Scientist: What is the target, and where does the binder sit?

Colleague: It is a fungal E2 ubiquitin-conjugating enzyme. A 93-residue minibinder lies against its N-terminal helix and nearby loops. All structures and binding changes here are computed, not measured.

Scientist: The target sequence is: MAQRLDASTVRRLVTELGKLQSAPPEGITVSAQEDSLTEINALLDGPQGTPYEGGKFHIRLAIDEGYPATPPKGVFVTKIFHPNVSELGEICVNTLKKDWQKHYGIEHVLVTVKCLLIYPNPESALNEEAGKLLLERYDDYATRARIMTSVHAKPKDGAENRDPAVGAAAVKSKKKNLKRF

The starting binder is: NPYEDNLTPEELEHARKAWKFYVRANKGKKASFKQFMKDVWKLKSERKRKLYYKVAAAFGEQFEDPDSDLEEARISWKKLMKLLKSLGLGIDL

The predicted pose of the binder on its target:
């Protein structure tokens, strides 16, 4: 993958990553994979005043050979309950699709995702249940989002992975509100 | 030469281009290609070394022409060193 990027794209990505590492946006931490410029990892703090507050969310951006003419593809690796994020973590926003412009960049994508956590767009819901709850029963939406944040996005001891499969023991310690009928 | 081990021909070409850029941008330096690679070996990760070469080759592409501006090459090299340092790829050459 990285071997197919032309030199101008490599220069642009390195420049963007260097700036992000030295002057990151608030609540965003960025790193690239050791041997690749085409997989960019970011850690996004759940914004204050949202159901995601206190969570840390791992986002992966995939850069293809057409960058910056083509947008990055973004995925939440950390599970999240959000209207614009599918069950597989896919992120749906017009800025990463029909409204993408080549002068945007990796920072713009990450800031856009942060803004989506603050202002979900129910009109473009990949998660229809989350979109419906957001519009019709906000408290239920917020409760589900907060619970998912507590289960999947809260810091654990340093040996554990954020993968849902790894979190069984930690889930028990955070389960006070998980059993509902 | 152990500093070339595990490099494909394409990766070795990136190393050569990175070295040419280094030499061009650092007038008065007389580092051989082998010495340059030895210095890059201060990055203990094979993957980090390969990325270092690829990035430096990309920044040096504009300066392969003998007519290219030496001062611009020097400025580009300094910018590259700052960027590589912020990415955890900084070395002292």
């Amino acid at each position: 993958m990285a071997q197919r990027l032309d030199a101008s794209t490599v220069r642009r990505l390195v420049t963007e990553l260097g700036k992000l590492q030295s002057a990151p946006p608030e609540g965003i931490t960025v790193s690239a994979q050791e041997d690749s410029l085409t997989e960019i990892n970011a850690l996004l703090d759940g914004p204050q005043g949202t159901p995601y507050e206190g969570g840390k969310f791992h986002i992966r951006l995939a850069i293809d050979e057409g960058y910056p003419a083509t947008p990055p593809k973004g995925v939440f690796v950390t599970k999240i309950f959000h209207p614009n994020v599918s069950e597989l973590g896919e992120i749906c926003v017009n800025t990463l699709k029909k409204d993408w412009q080549k002068h945007y960049g990796i920072e713009h994508v990450l800031v856009t995702v942060k803004c989506l956590l603050i202002y979900p767009n129910p009109e473009s819901a990949l998660n229809e249940e989350a979109g419906k709850l957001l519009l019709e029963r906000y408290d239920d939406y917020a409760t589900r989002a907060r619970i998912m944040t507590s289960v999947h996005a809260k810091p654990k001891d340093g040996a554990e992975n954020r993968d849902p499969a790894v979190g069984a023991a930690a889930v028990k310690s955070k389960k006070k509100n998980l059993k509902r009928f | 030469n152990p500093y070339e081990d595990n490099l494909t021909p394409e990766e070795l070409e990136h190393a050569r281009k990175a070295w040419k850029f280094y030499v061009r941008a650092n007038k008065g330096k007389k580092a051989s290609f082998k010495q340059f690679m030895k210095d890059v070996w201060k990055l203990k990760s094979e993957r980090k070394r390969k990325l270092y070469y690829k990035v430096a080759a990309a920044f040096g592409e504009q300066f392969e022409d003998p007519d290219s501006d030496l001062e611009e090459a020097r400025i580009s090299w300094k910018k590259l060193m700052k960027l590589l340092k912020s990415l955890g790829l900084g070395i002292d050459l």

Take V55→I + I75→K. Binder V55, in helix 3, rests against target V14, while I75, in helix 4, has no steady target contact. Is this design a stronger or weaker binder than the start?

Colleague: Stronger, by prediction, so it becomes the incumbent. I55 keeps target V14 and also reaches L37, while K75 makes no lasting contact. The extra methyl group probably fills a hydrophobic gap, though the two mutations are not tested separately.

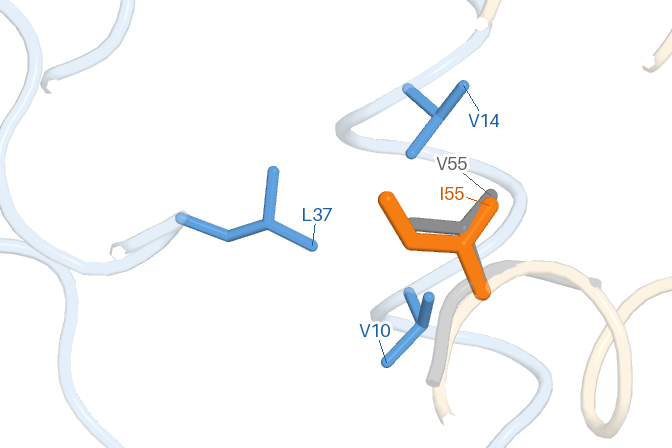
V55→I beside target V10, V14 and L37, with the old side chain gray, the new one orange and target residues blue. These views use one predicted model apiece and draw its polar contacts as dashes; only those that persist from model to model count as bonds in the text.

Scientist: In helix 3, A58 sits against target A7 and V10, and its backbone hydrogen-bonds to R11. S86, in helix 4, grazes target G18 and Q21. Is A58→Y + S86→L predicted to strengthen or weaken binding?

Colleague: Predicted to weaken it greatly. No reliable bound structure emerges, so there are no new contacts to read. Tyrosine may be too large where alanine lies so close to the target helix, but this pair alone cannot assign blame.

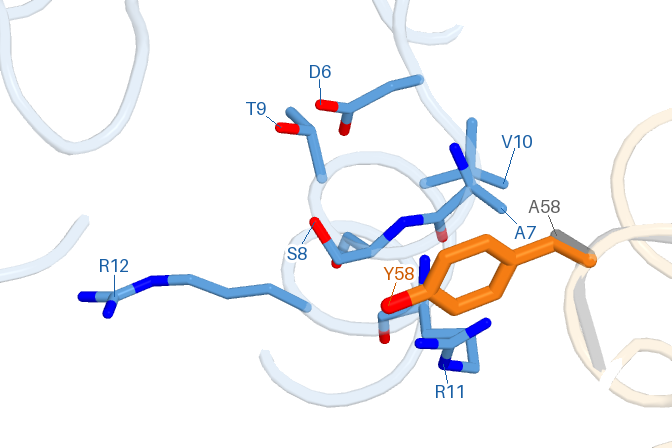
A58→Y laid onto the earlier design's pose, near target A7, V10 and R11.

Scientist: In helix 4, K79 brushes target T15, and L87 presses against target V14 and L17. I'm worried K79→H + L87→A might wreck binding. Should I be?

Colleague: Yes, binding is predicted to worsen sharply, and the binder's placement becomes uncertain. Alanine probably leaves the hydrophobic surface under leucine uncovered, though H79 may contribute.

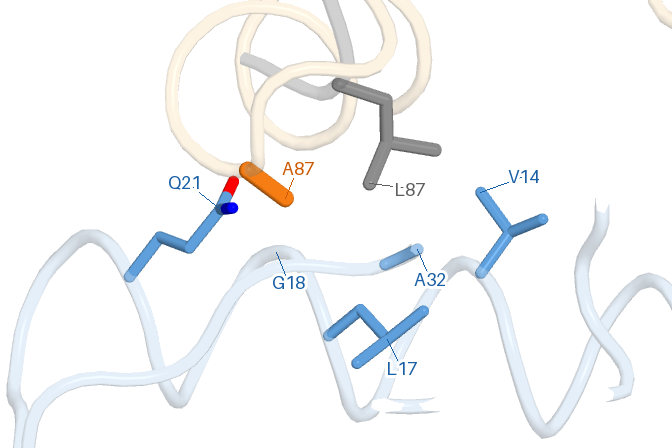
L87→A laid onto the earlier design's pose, near target V14, L17 and A32.

Scientist: What about I55→F alone? That isoleucine touches target V14 and L37. Is the design stronger or weaker than the incumbent?

Colleague: Far weaker in predicted binding, with no trustworthy complex. Phenylalanine is hydrophobic too, so the likely problem is fitting a broad, rigid ring into a space that suits isoleucine.

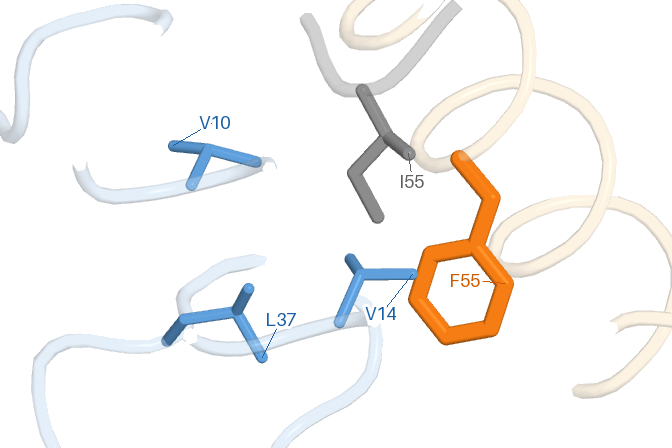
I55→F beside target V10, V14 and L37.

Scientist: L51, in helix 3, lies against target loop residues D35 and L37, and binder L87 covers target V14 and L17. Is L51→H + L87→I expected to strengthen or weaken binding?

Colleague: Expected to weaken it severely, leaving the binding geometry unresolved. Histidine brings polar atoms toward target L37, while isoleucine branches closer to the backbone than leucine and may fit differently. Either could be responsible.

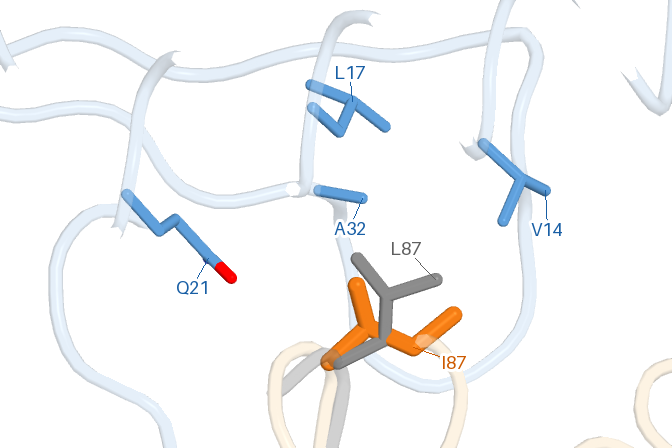
L87→I laid onto the earlier design's pose, near target V14, L17, Q21 and A32.

Scientist: Binder E10, in helix 1, forms a salt bridge with target R4, and L51 leans on target D35 and L37. Should I worry that E10→D + L51→E might ruin binding?

Colleague: Yes, predicted binding falls steeply, and no dependable arrangement appears. Aspartate keeps the charge at position 10 with a shorter reach. Glutamate at 51 looks more disruptive, since it would put a negative charge beside the target's acidic D35 and nonpolar L37.

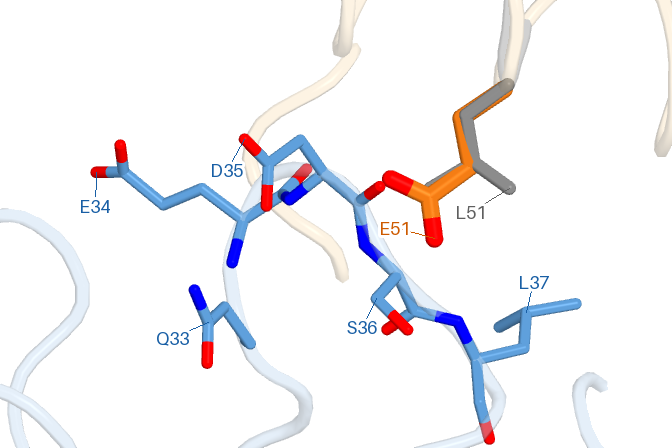
L51→E laid onto the earlier design's pose, near target E34, D35 and L37.

Scientist: Consider A58→D + L87→H. Binder A58 meets target A7, V10 and R11, and L87 meets target V14 and L17. Is this a stronger or weaker binder than the incumbent?

Colleague: Much weaker, the prediction says, and it cannot place the binder with confidence. Both mutations put polar groups against largely nonpolar surface, where they would presumably shed water without gaining good partners.

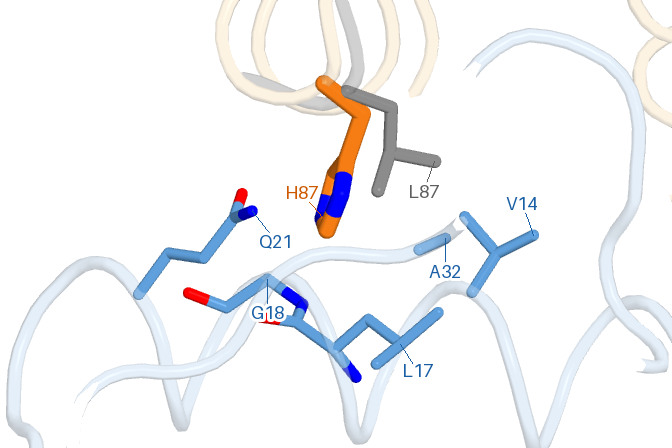
L87→H laid onto the earlier design's pose, near target V14, L17 and Q21.

Scientist: In helix 3, F59 lies across target R11 and V14, while E61 forms a salt bridge with that same arginine. Is F59→L + E61→D predicted to strengthen or weaken binding?

Colleague: Predicted to weaken it by a wide margin, with no clear bound structure. The mutations preserve hydrophobicity and charge, but both shrink the side chain. Leucine may cover less than the ring does, and aspartate may fall short of target R11.

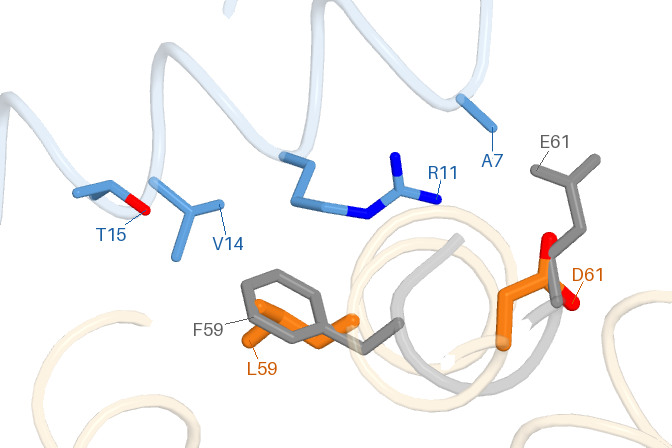
F59→L + E61→D beside target A7, R11, V14 and T15.

Scientist: Binder I55 contacts target V14 and L37, whereas L89, in a binder loop, has no steady partner on the target. I'm concerned I55→L + L89→Y could spoil binding. Should I be?

Colleague: Yes, binding is expected to be far worse, and the new contacts cannot be trusted. Leucine matches isoleucine in size but lacks the branch at the beta carbon that isoleucine and valine share. That shape may matter, although the tyrosine could also interfere.

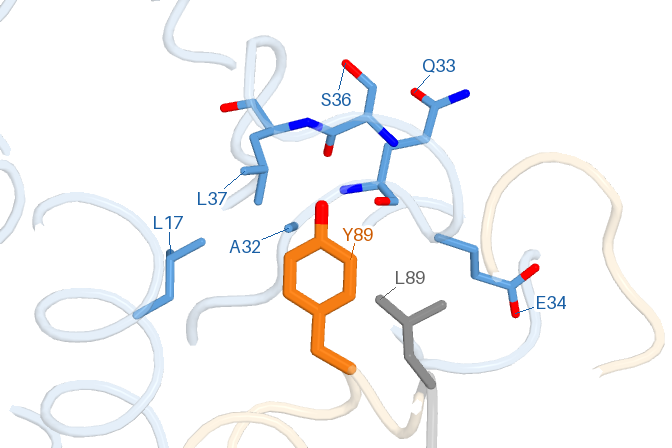
L89→Y laid onto the earlier design's pose, near target L17, A32, E34 and L37.

Scientist: Now E10→D + S86→L. Binder E10 pairs with target R4, and S86 only skims target G18 and Q21. Stronger or weaker than the incumbent?

Colleague: Stronger in the prediction, and both mutations carry forward into the new incumbent. L86 settles against target G18 and S22, while D10 has no steady contact in this structure. Leucine plausibly fills the space over glycine, which has no side chain, though its effect is not isolated. Since both mutations are tolerated here, A58→Y and L51→E become the likelier culprits in the earlier pairs.

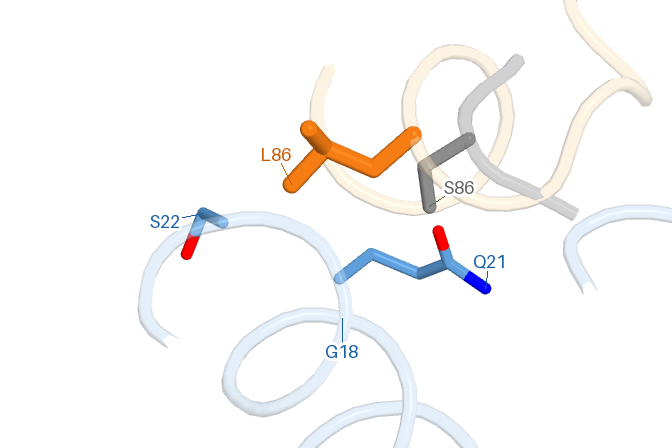
S86→L beside target G18, Q21 and S22.

Scientist: Binder L87 still rests on target V14 and L17. Is L87→Q alone predicted to strengthen or weaken binding?

Colleague: Predicted to weaken it drastically, with no convincing placement. Glutamine is of broadly similar size but ends in a polar amide, which suggests this patch needs a nonpolar partner. Losing L87 could therefore also account for the earlier pairs that replace it.

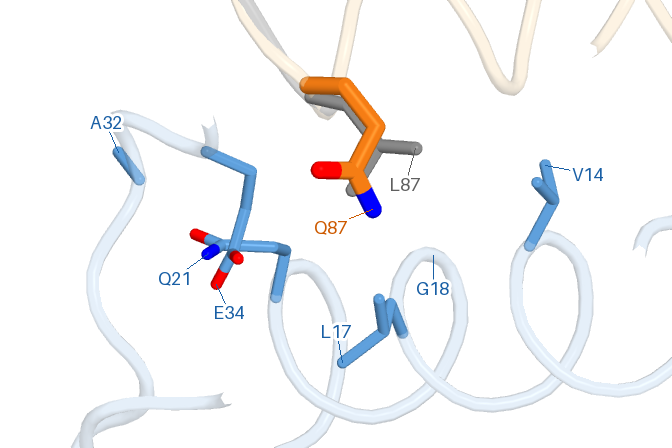
L87→Q laid onto the earlier design's pose, near target V14, L17 and Q21.

Scientist: K54, in helix 3, makes only glancing contact with target Q3, L5 and V10. I'm worried K54→Q might wreck binding. Should I be?

Colleague: No, it is predicted to enhance binding, and this design becomes the incumbent. Q54 sits against target V10. A shorter, neutral side chain may settle there more easily than lysine, and removing a positive charge may help near the target's R4.

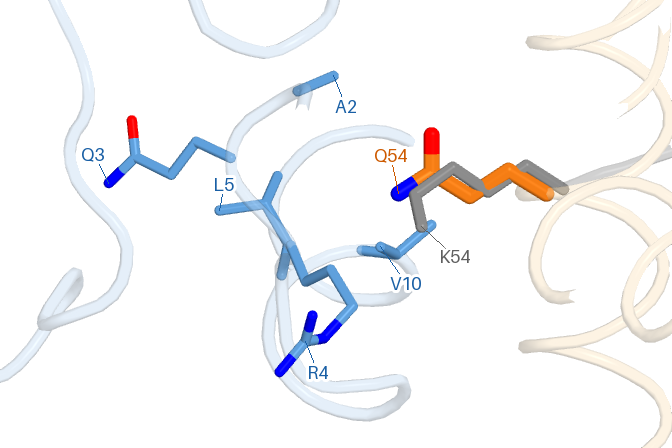
K54→Q beside target Q3, R4, L5 and V10.

Scientist: Binder I55 now contacts target V10 and V14, and L89 lightly touches target E34. Is I55→L + L89→R a stronger or weaker binder than the incumbent?

Colleague: Far weaker, as modelled. Arginine could in principle pair with target E34, but there is no reliable structure to show it. Both designs with L55 fare badly, which fits a shape preference for isoleucine. Both also replace L89, so the cause stays open.

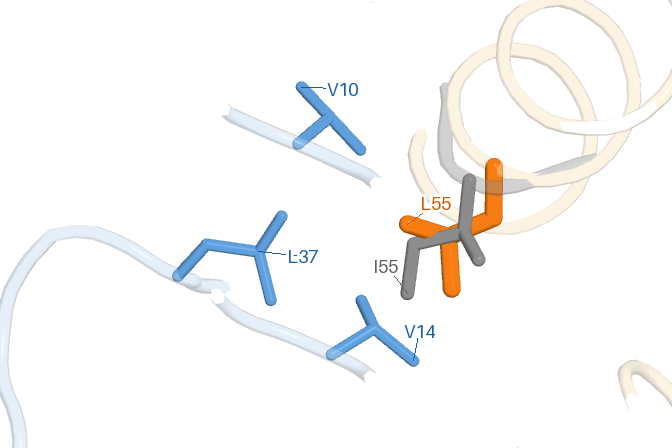
I55→L beside target V10, V14 and L37.

Scientist: L83, in helix 4, lies against target V14 and T15, while binder loop residue G88 makes no lasting target contact. Is L83→F + G88→A expected to strengthen or weaken binding?

Colleague: Expected to weaken it. F83 keeps target V14 but loses T15, and A88 gains no steady contact. Elsewhere, binder Q62 comes to rest on target R11. The ring may fit the helix surface less well, or alanine may restrict a loop that benefits from glycine's flexibility.

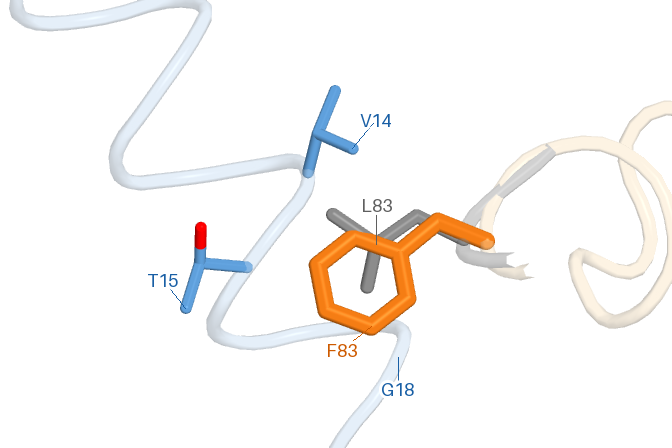
L83→F beside target V14, T15 and G18.

Scientist: K48, in helix 3, just brushes target D35. Should I worry about K48→H harming binding?

Colleague: Yes, binding is predicted to worsen. H48 has no steady target contact, and binder L87 loses target V14, although binder Q62 picks up target R11. Lysine's charge may be useful near the target's acidic E34 and D35, an attraction that a mostly neutral histidine would give up.

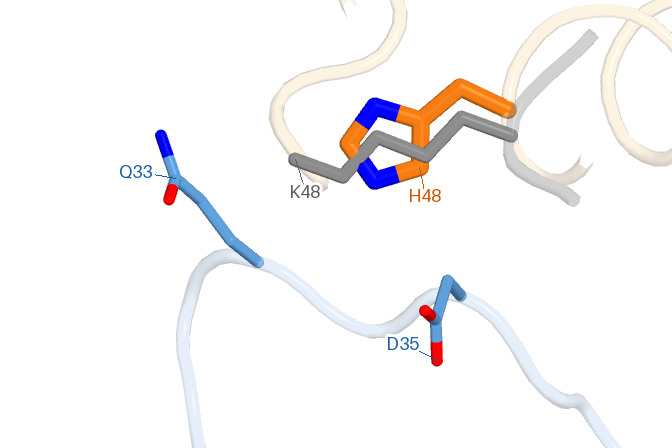
K48→H beside target Q33 and D35.

Scientist: Which design comes out best overall?

Colleague: The one carrying E10→D + K54→Q + V55→I + I75→K + S86→L. Its predicted binding is far better than the start's, and its interface is modelled with confidence. In this complex, binder D10 does form a salt bridge with target R4, so that contact seems to vary between structures.

Its sequence is: NPYEDNLTPDELEHARKAWKFYVRANKGKKASFKQFMKDVWKLKSERKRKLYYQIAAAFGEQFEDPDSDLEEARKSWKKLMKLLKLLGLGIDL

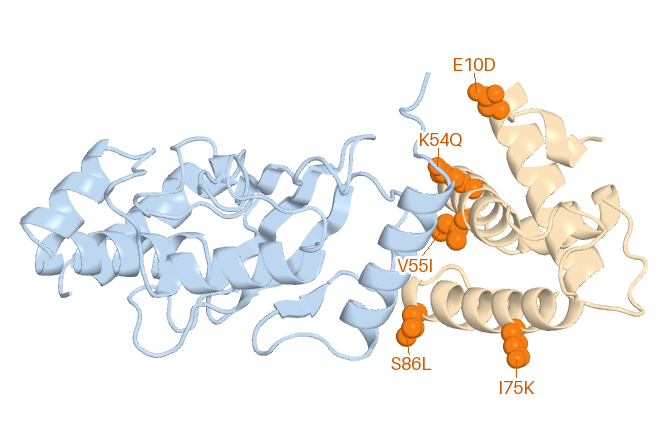
The whole final complex, with the target pale blue, the binder pale orange and side chains that differ from the start as orange spheres.

Scientist: So what does this target want from a binder?

Colleague: The predictions favor closely fitted hydrophobic side chains from helices 3 and 4. Binder I55, F59, L83 and L87 surround target V14, with the clearest evidence for isoleucine at 55 and leucine at 87. Binder L51 covers the target loop at D35, S36 and L37, and a small alanine at 58 lies close to target A7 and V10.

Around that core, they favor neutral glutamine at 54 against target V10, and probably leucine at 86 over target G18, Q21 and S22. Charges complement the target at the edges: binder E61 and D10 pair with target R11 and R4, while binder R47 and K48 sit near target D35.

They argue against phenylalanine at 55, glutamine at 87 and histidine at 48. Less directly, because the evidence comes from paired mutations, they also disfavor polar residues at 51, bulk or charge at 58, a ring at 83 and shorter side chains at 59 and 61. In the core, a side chain appears to need a matching shape as well as hydrophobicity.